Substitutions in a minibinder against an Aliarcobacter butzleri acyltransferase

The target is an acyltransferase from Aliarcobacter butzleri, or possibly one domain of it.

Target sequence: MRNIGDNVHFPYGVIFTHKEISIGNNVRFGPYNTIGLVDFGNDILIGQYVHFLSGKNQHSYERKDIPINQQNGKQERIFIENDIWIGTGSIIMSNISKGTVVAAGSVVTKSFDEYSVIAGNPARVIKRR

Starting binder sequence: MLKVDELLKNIVEGENGPVIDLRALSGGDVPAKDVKILFKVWESGVKTEEEAKKLIEELKKKSQ

Backbone model:
């Protein structure tokens, strides 16, 4: 653990799968969040059942001659910037830019410009703040 | 601050080795001090419950 700032709330059921993470100030996790290799900034609100993966390439599937569970990929650090709201049930596989709102149930596979409202599977910009 | 035995329940075997799992506590928010202790125990690489208890006691004393 590299840092935990002030006013951070750790509710029931949060799972941390990686040691080398950082959490800024005023971060509220939701119940049953799963936290991979992630650095969190400041002023972050997270709904229930939000899952942060360590990138989107944790396993390879390019080889057909061995099972997928024997094909390792690459874990990548995700950065959650400042002033973020992530809706319940979302899956986060990429960085979240400053001021982003992620609608509930979204699957975020790429990053978007600051102050975007994103939604869907895969998520896309639906409006600007 | 949680007791040593309660803290130890939060380090469980995951798919790729140990993880911190806050489900082992009896509900509510977990104090950030306790989460920091859990990460330090995890980073230490201790292998036995007895070693982990000693380390937690040291860390709790230091965090007063």
């Amino acid at each position: 653990m590299r840092n935990i700032g002030d006013n951070v709330h750790f509710p029931y059921g949060v799972i941390f799968t990686h040691k080398e993470i950082s959490i800024g100030n005023n971060v509220r996790f939701g119940p049953y969040n799963t936290i991979g290799l992630v650095d969190f900034g400041n002023d972050i609100l997270i709904g229930q059942y939000v899952h942060f993966l360590s990138g989107k390439n944790q396993h390879s599937y390019e080889r057909k001659d061995i099972p997928i569970n024997q094909q390792n990929g690459k874990q990548e650090r995700i950065f959650i910037e400042n002033d973020i709201w992530i809706g319940t049930g979302s899956i986060i596989m990429s960085n979240i830019s400053k001021g982003t709102v992620v609608a509930a149930g979204s699957v975020v596979t790429k990053s978007f410009d600051e102050y975007s409202v994103i939604a869907g599977n895969p998520a896309r910009v639906i409006k600007r703040r | 601050m949680l007791k040593v035995d309660e803290l130890l329940k939060n380090i469980v075997e995951g798919e790729n080795g140990p993880v911190i799992d806050l489900r082992a506590l009896s509900g509510g928010d977990v104090p950030a001090k306790d989460v920091k202790i859990l990460f330090k125990v995890w980073e230490s690489g201790v292998k036995t419950e007895e070693e982990a208890k000693k380390l937690i006691e040291e860390l709790k004393k230091k965090s007063q």

All structures are computed, and every statement about binding rests on prediction rather than measurement.

Round 1 tests L22->E + R23->M, and predicted affinity is reduced. In the binder's second strand, L22 forms a backbone hydrogen bond with target V14 and packs against it, while R23 lies against target Y12 and G13. The variant has no reliable pose, possibly because glutamate puts charge on a nonpolar surface.

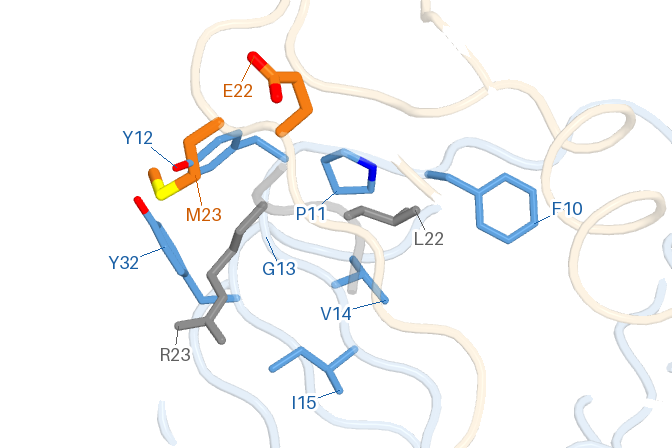
L22->E + R23->M near target Y12, G13 and V14, overlaid on the earlier pose, with old side chains gray, new ones orange and target residues blue. Dashes in these pictures mark polar contacts in a single prediction; the discussion ignores those that don't recur across predictions.

In round 2, binding after F39->Q + W42->L is predicted to be weaker. On the binder's second helix, F39 contacts target M1, F16, K19 and I21, and W42 covers target F16 through K19. The variant cannot be placed with confidence; losing both rings may remove too much nonpolar surface.

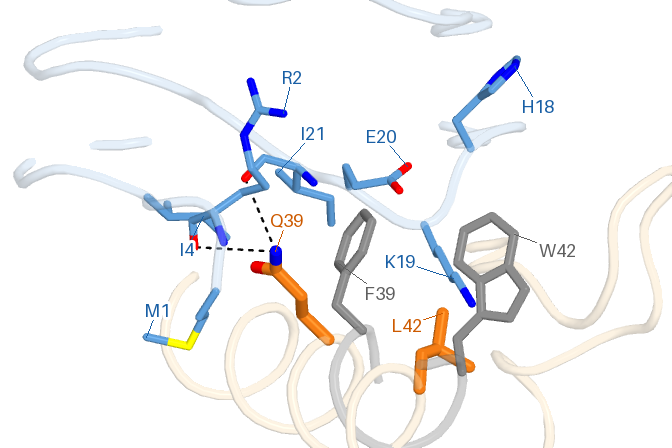
F39->Q + W42->L near target M1, H18, K19 and I21.

In round 3, the modelled interface after D21->I + G27->N + D29->S is much less stable. Strand residue D21 rests on target I15, while in the following loop G27 grazes target Y12 and D29 meets target F10. No dependable pose emerges to distinguish the three effects.

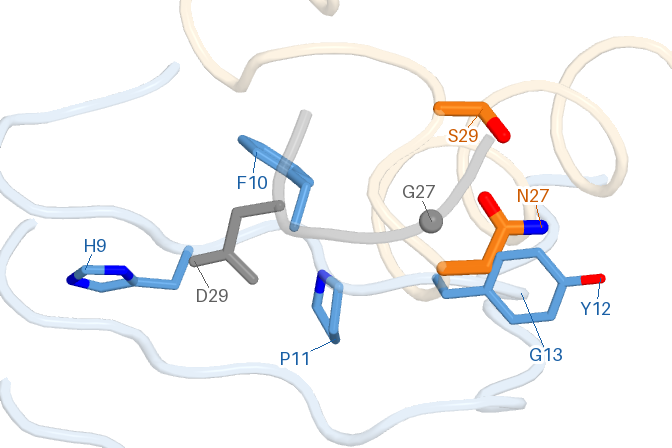
D29->S + G27->N near target H9, F10 and Y12, overlaid on the earlier pose.

In round 4, the binder carrying D29->E shows about the same predicted affinity as the incumbent, still the starting design. The longer acid trades packing on target F10 for packing and a hydrogen bond with target H9, apparently an even exchange. It is not retained.

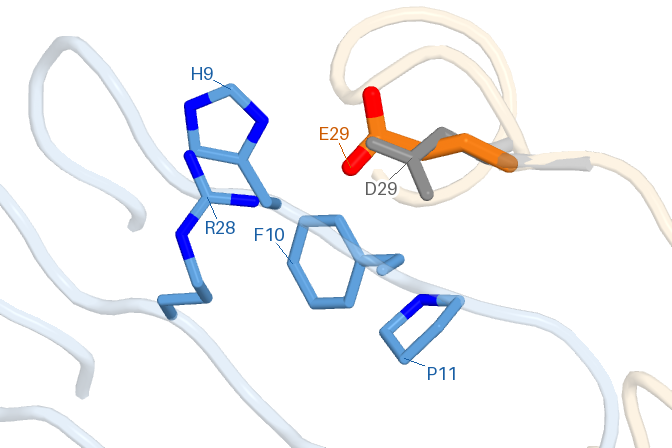
D29->E near target H9, F10 and R28.

Round 5 tests D21->A, and predicted affinity improves. Aspartate packs against target I15, whereas alanine only brushes target V14 and I15. Binder R23 loses target G13, but L22 gains a backbone hydrogen bond to it and packing on target F10. A small, uncharged side chain may let the strand settle more closely. This variant becomes the incumbent.

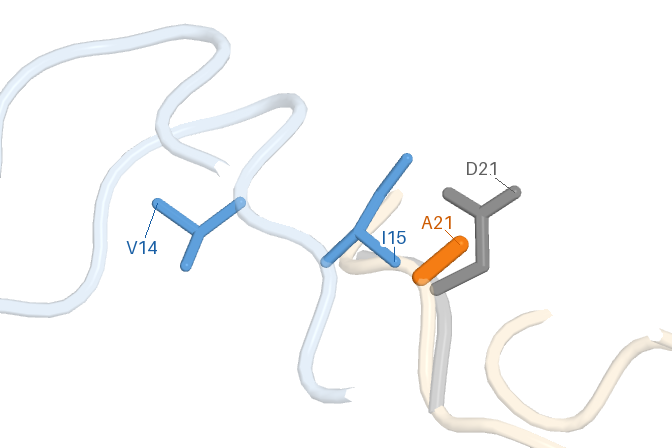
D21->A near target V14 and I15.

In round 6, binding after A24->L is predicted to be weaker. Either residue at this strand position makes only glancing contact with target Y12, so the contacts do not explain the loss.

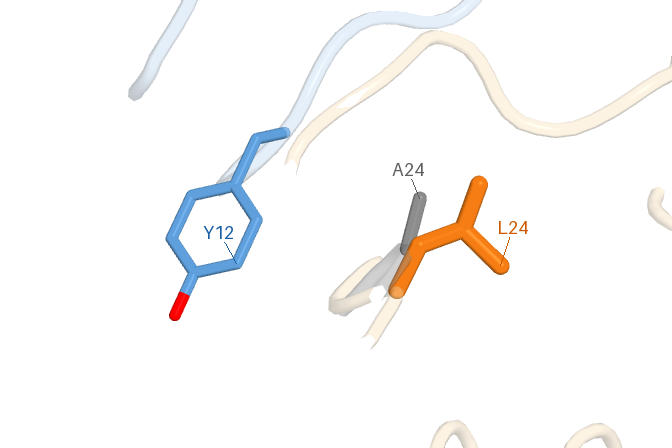
A24->L near target Y12.

In round 7, the modelled interface after L22->F + V35->L + F39->V is far less stable. Binder L22 sits against target F10, V14 and F16, helical V35 also touches target F10, and F39 spans its usual patch. All three replacements are hydrophobic, yet the pose becomes uncertain, suggesting that shape matters too.

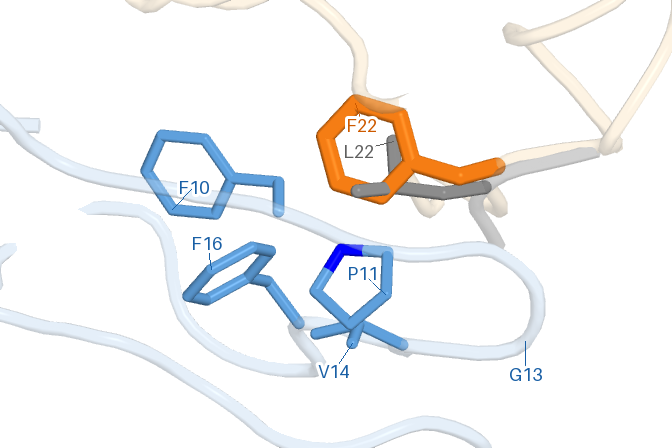
L22->F near target F10, V14 and F16.

In round 8, the binder carrying D29->E + W42->L gains predicted affinity and becomes the incumbent. E29 keeps the hydrogen bond to target H9 and contact with target F10 that D29 has at this stage, adding packing on target H9 and a salt bridge to target R28. L42 gives up tryptophan's broad coverage and just skims target K19, while binder R23 and L25 gain packing on target Y12. The salt bridge may help, but neither substitution is isolated on this background.

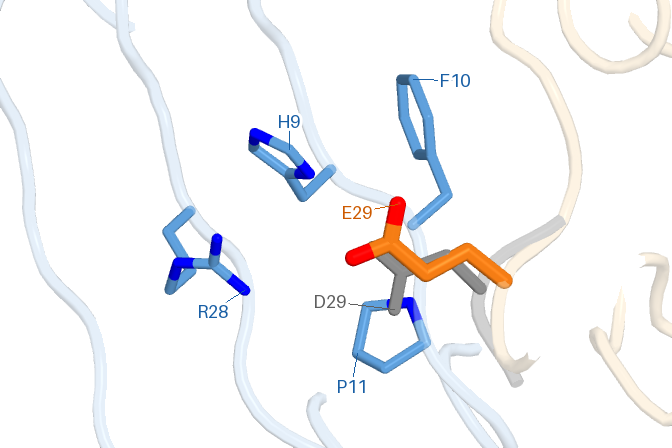
D29->E near target H9, F10 and R28.

Round 9 tests A24->L + L42->W, and predicted affinity is sharply reduced. W42 again covers target F16 through K19, and L24 reaches target Y12, which A24 does not steadily touch. Binder G28 gains a backbone hydrogen bond to target Y12, but R23 and L25 lose their packing there. The loop may be seated less favorably despite the added contacts.

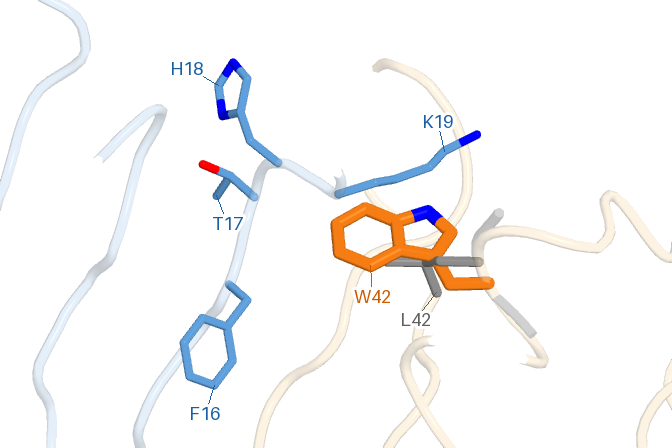
L42->W near target F16, T17, H18 and K19.

In round 10, binding after L42->A is predicted to be much weaker. Alanine packs on target K19, which leucine scarcely reaches, so local contacts do not account for the result. As in round 9, binder G28 bonds to target Y12 while R23 and L25 lose their packing on it.

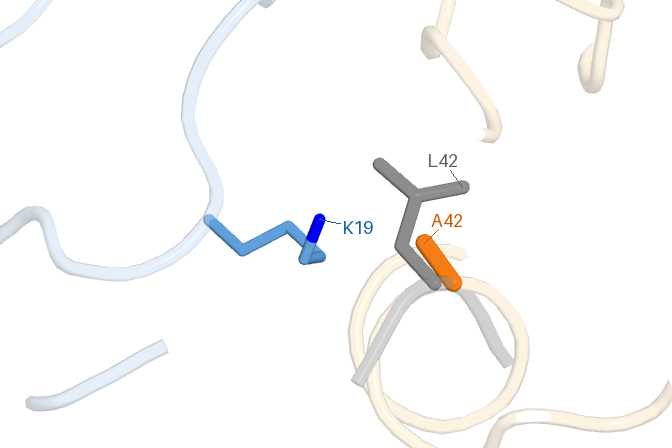
L42->A near target K19.

In round 11, the modelled interface after P18->E + A24->L + L42->W is more stable, and the variant becomes the incumbent. W42 regains target F16 through K19, and the strand pairing shifts by two residues. L24 takes over from L22, packing on target F10 and V14 and forming backbone hydrogen bonds with target G13 and V14. L22 replaces binder I20 as the backbone partner of target F16, and R23 moves onto target I15.

Only P18->E separates this variant from round 9, so it makes the difference in this combination, although neither residue at that loop position steadily contacts the target. Removing proline's backbone constraint may permit the new register, in which L24 has a nonpolar site to fill.

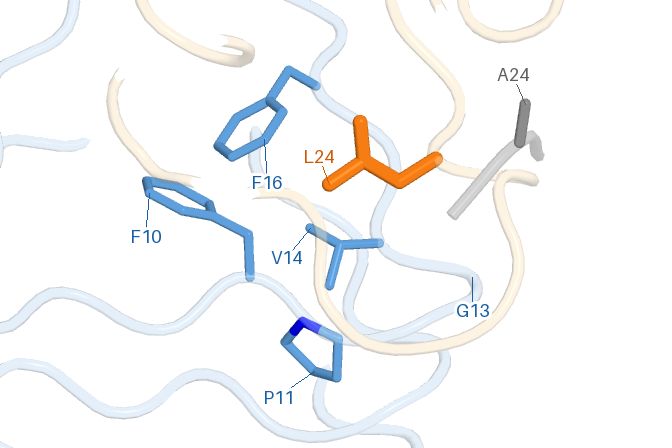
A24->L near target F10, G13, V14 and F16, with the old binder overlaid on the new pose.

In round 12, the binder carrying L25->M + G27->R + V35->I shows a large predicted loss of affinity against the incumbent. In the loop, M25 loosens leucine's contact with target Y12, and R27 finds no steady partner. I35 still touches target F10, but binder E29 and A32 no longer do. Disturbed packing around that ring may contribute.

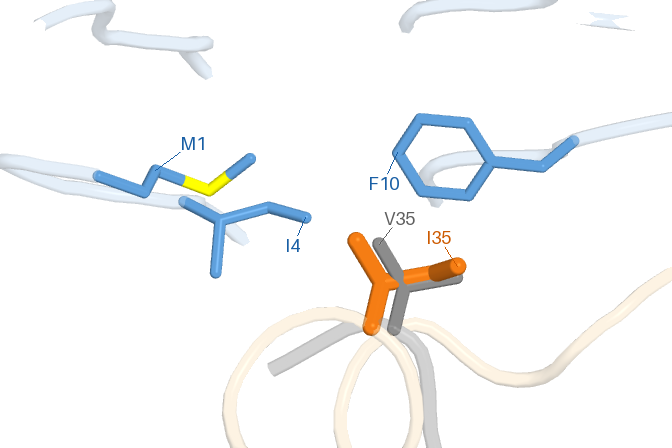
V35->I near target M1, I4 and F10.

Round 13 tests L25->K, and predicted affinity is essentially unchanged. Lysine only grazes target Y12, where leucine packs, suggesting that this contact contributes little in the present pose. The incumbent keeps L25.

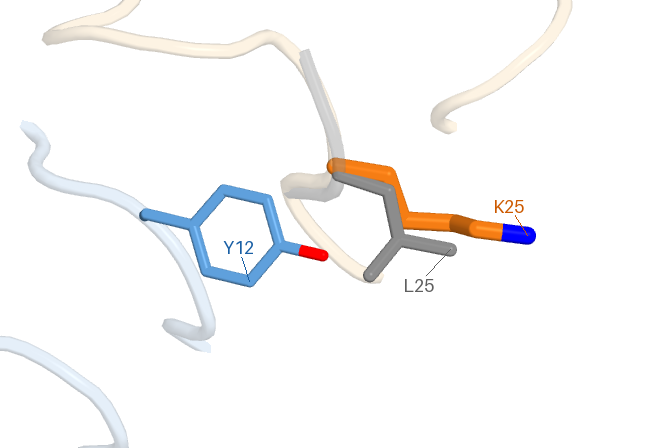
L25->K near target Y12.

In round 14, binding after L24->N + V35->L + W42->F is predicted to be much weaker. N24 preserves the strand pairing and adds hydrogen bonds to the backbone of target F10 and P11, but no longer packs on target V14. F42 misses target F16, and although L35 keeps target F10, binder A32 loses it. The polar gains apparently fail to offset the lost nonpolar packing.

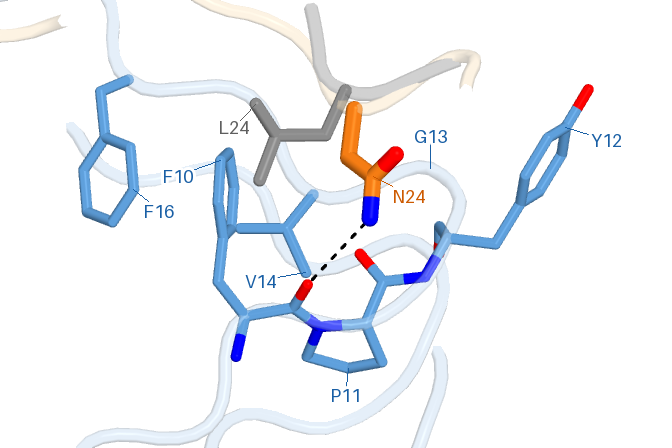
L24->N near target F10, P11, G13 and V14.

In round 15, the modelled interface after A21->Y + A32->F + F39->Y is far less stable. A21 lies lightly against target F16, helical A32 packs on target F10, and F39 faces a largely nonpolar patch. Two added rings and a hydroxyl could crowd these sites, but the pose is too uncertain to tell.

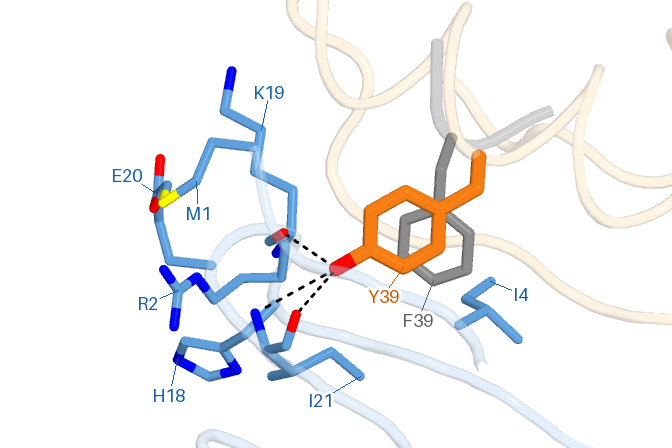
F39->Y near target M1, K19 and I21.

In round 16, the binder carrying L25->T + F39->N + E43->R falls well below the incumbent in predicted affinity. T25 barely reaches target Y12, and N39 hydrogen-bonds to the backbone of target M1 but abandons target F16, K19 and I21. Helical position 43 leaves target M1 for a backbone hydrogen bond with target K19 and a salt bridge with target E20, while binder E29 loses its bridge to target R28. The new polar contacts plausibly cannot replace the phenyl ring.

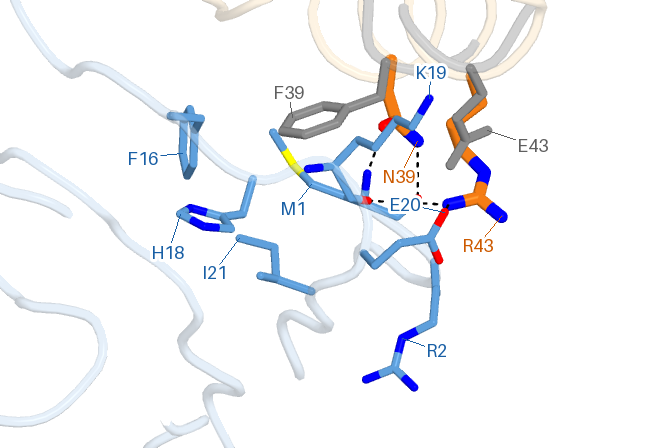
F39->N + E43->R near target M1, F16, K19, E20 and I21.

Round 17 tests L22->M + S26->G + E29->H, and predicted affinity is greatly reduced. M22 keeps leucine's contacts with target F16, and G26, like serine, grazes target Y12. H29 loses the hydrogen bond to target H9, the salt bridge to target R28 and most of glutamate's packing. That is the likeliest cause, though it is not isolated.

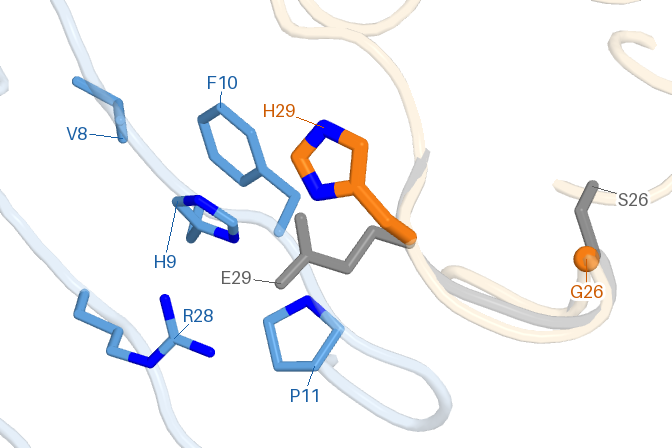
E29->H + S26->G near target H9, F10, P11 and R28.

In round 18, binding after E43->D is predicted to be about the same. The shorter acid keeps the hydrogen bond to the backbone of target M1. It loses packing there and lies near the like-charged target E20, at little apparent cost. The incumbent stands.

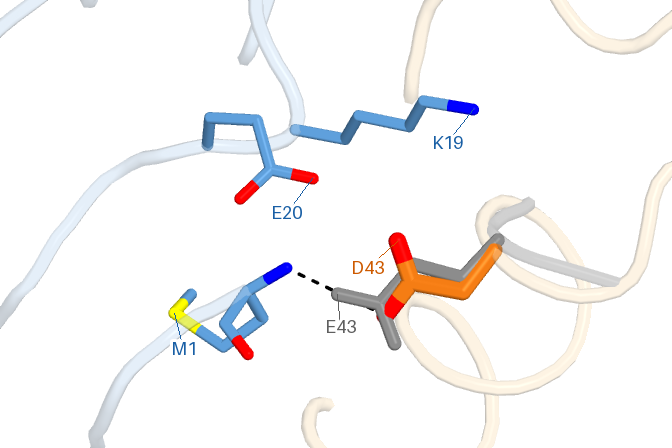
E43->D near target M1, K19 and E20.

The best design is that of round 11, carrying P18->E + D21->A + A24->L + D29->E, with W42 restored. Its interface is confidently modelled, and its predicted binding is far stronger than that of the starting design.

Final binder sequence: MLKVDELLKNIVEGENGEVIALRLLSGGEVPAKDVKILFKVWESGVKTEEEAKKLIEELKKKSQ

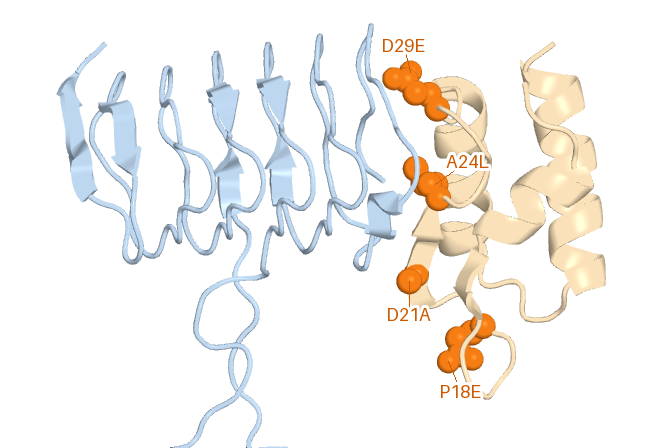
The final complex, with the target pale blue, the binder pale orange and side chains that differ from the start as orange spheres.

The predictions favor a binder strand paired with target G13, V14 and F16, with leucines at binder positions 22 and 24 covering target F10, V14 and F16. They favor alanine at 21, and L24 only in the shifted register seen with E18. In the loop, they favor glutamate at 29 to engage target H9 and R28, beside the backbone hydrogen bond from binder V30 to target F10. On the helix, the preferred arrangement has compact A32 and V35 against target F10, F39 against target M1, F16, K19 and I21, and W42 over target F16 through K19, although leucine serves at 42 in the earlier pose. Position 25 tolerates lysine, and 43 accepts either acid.

On evidence mostly from combined substitutions, the predictions disfavor replacing F39, enlarging the helix residues around target F10, removing the acid at 29, and trading nonpolar packing for extra hydrogen bonds.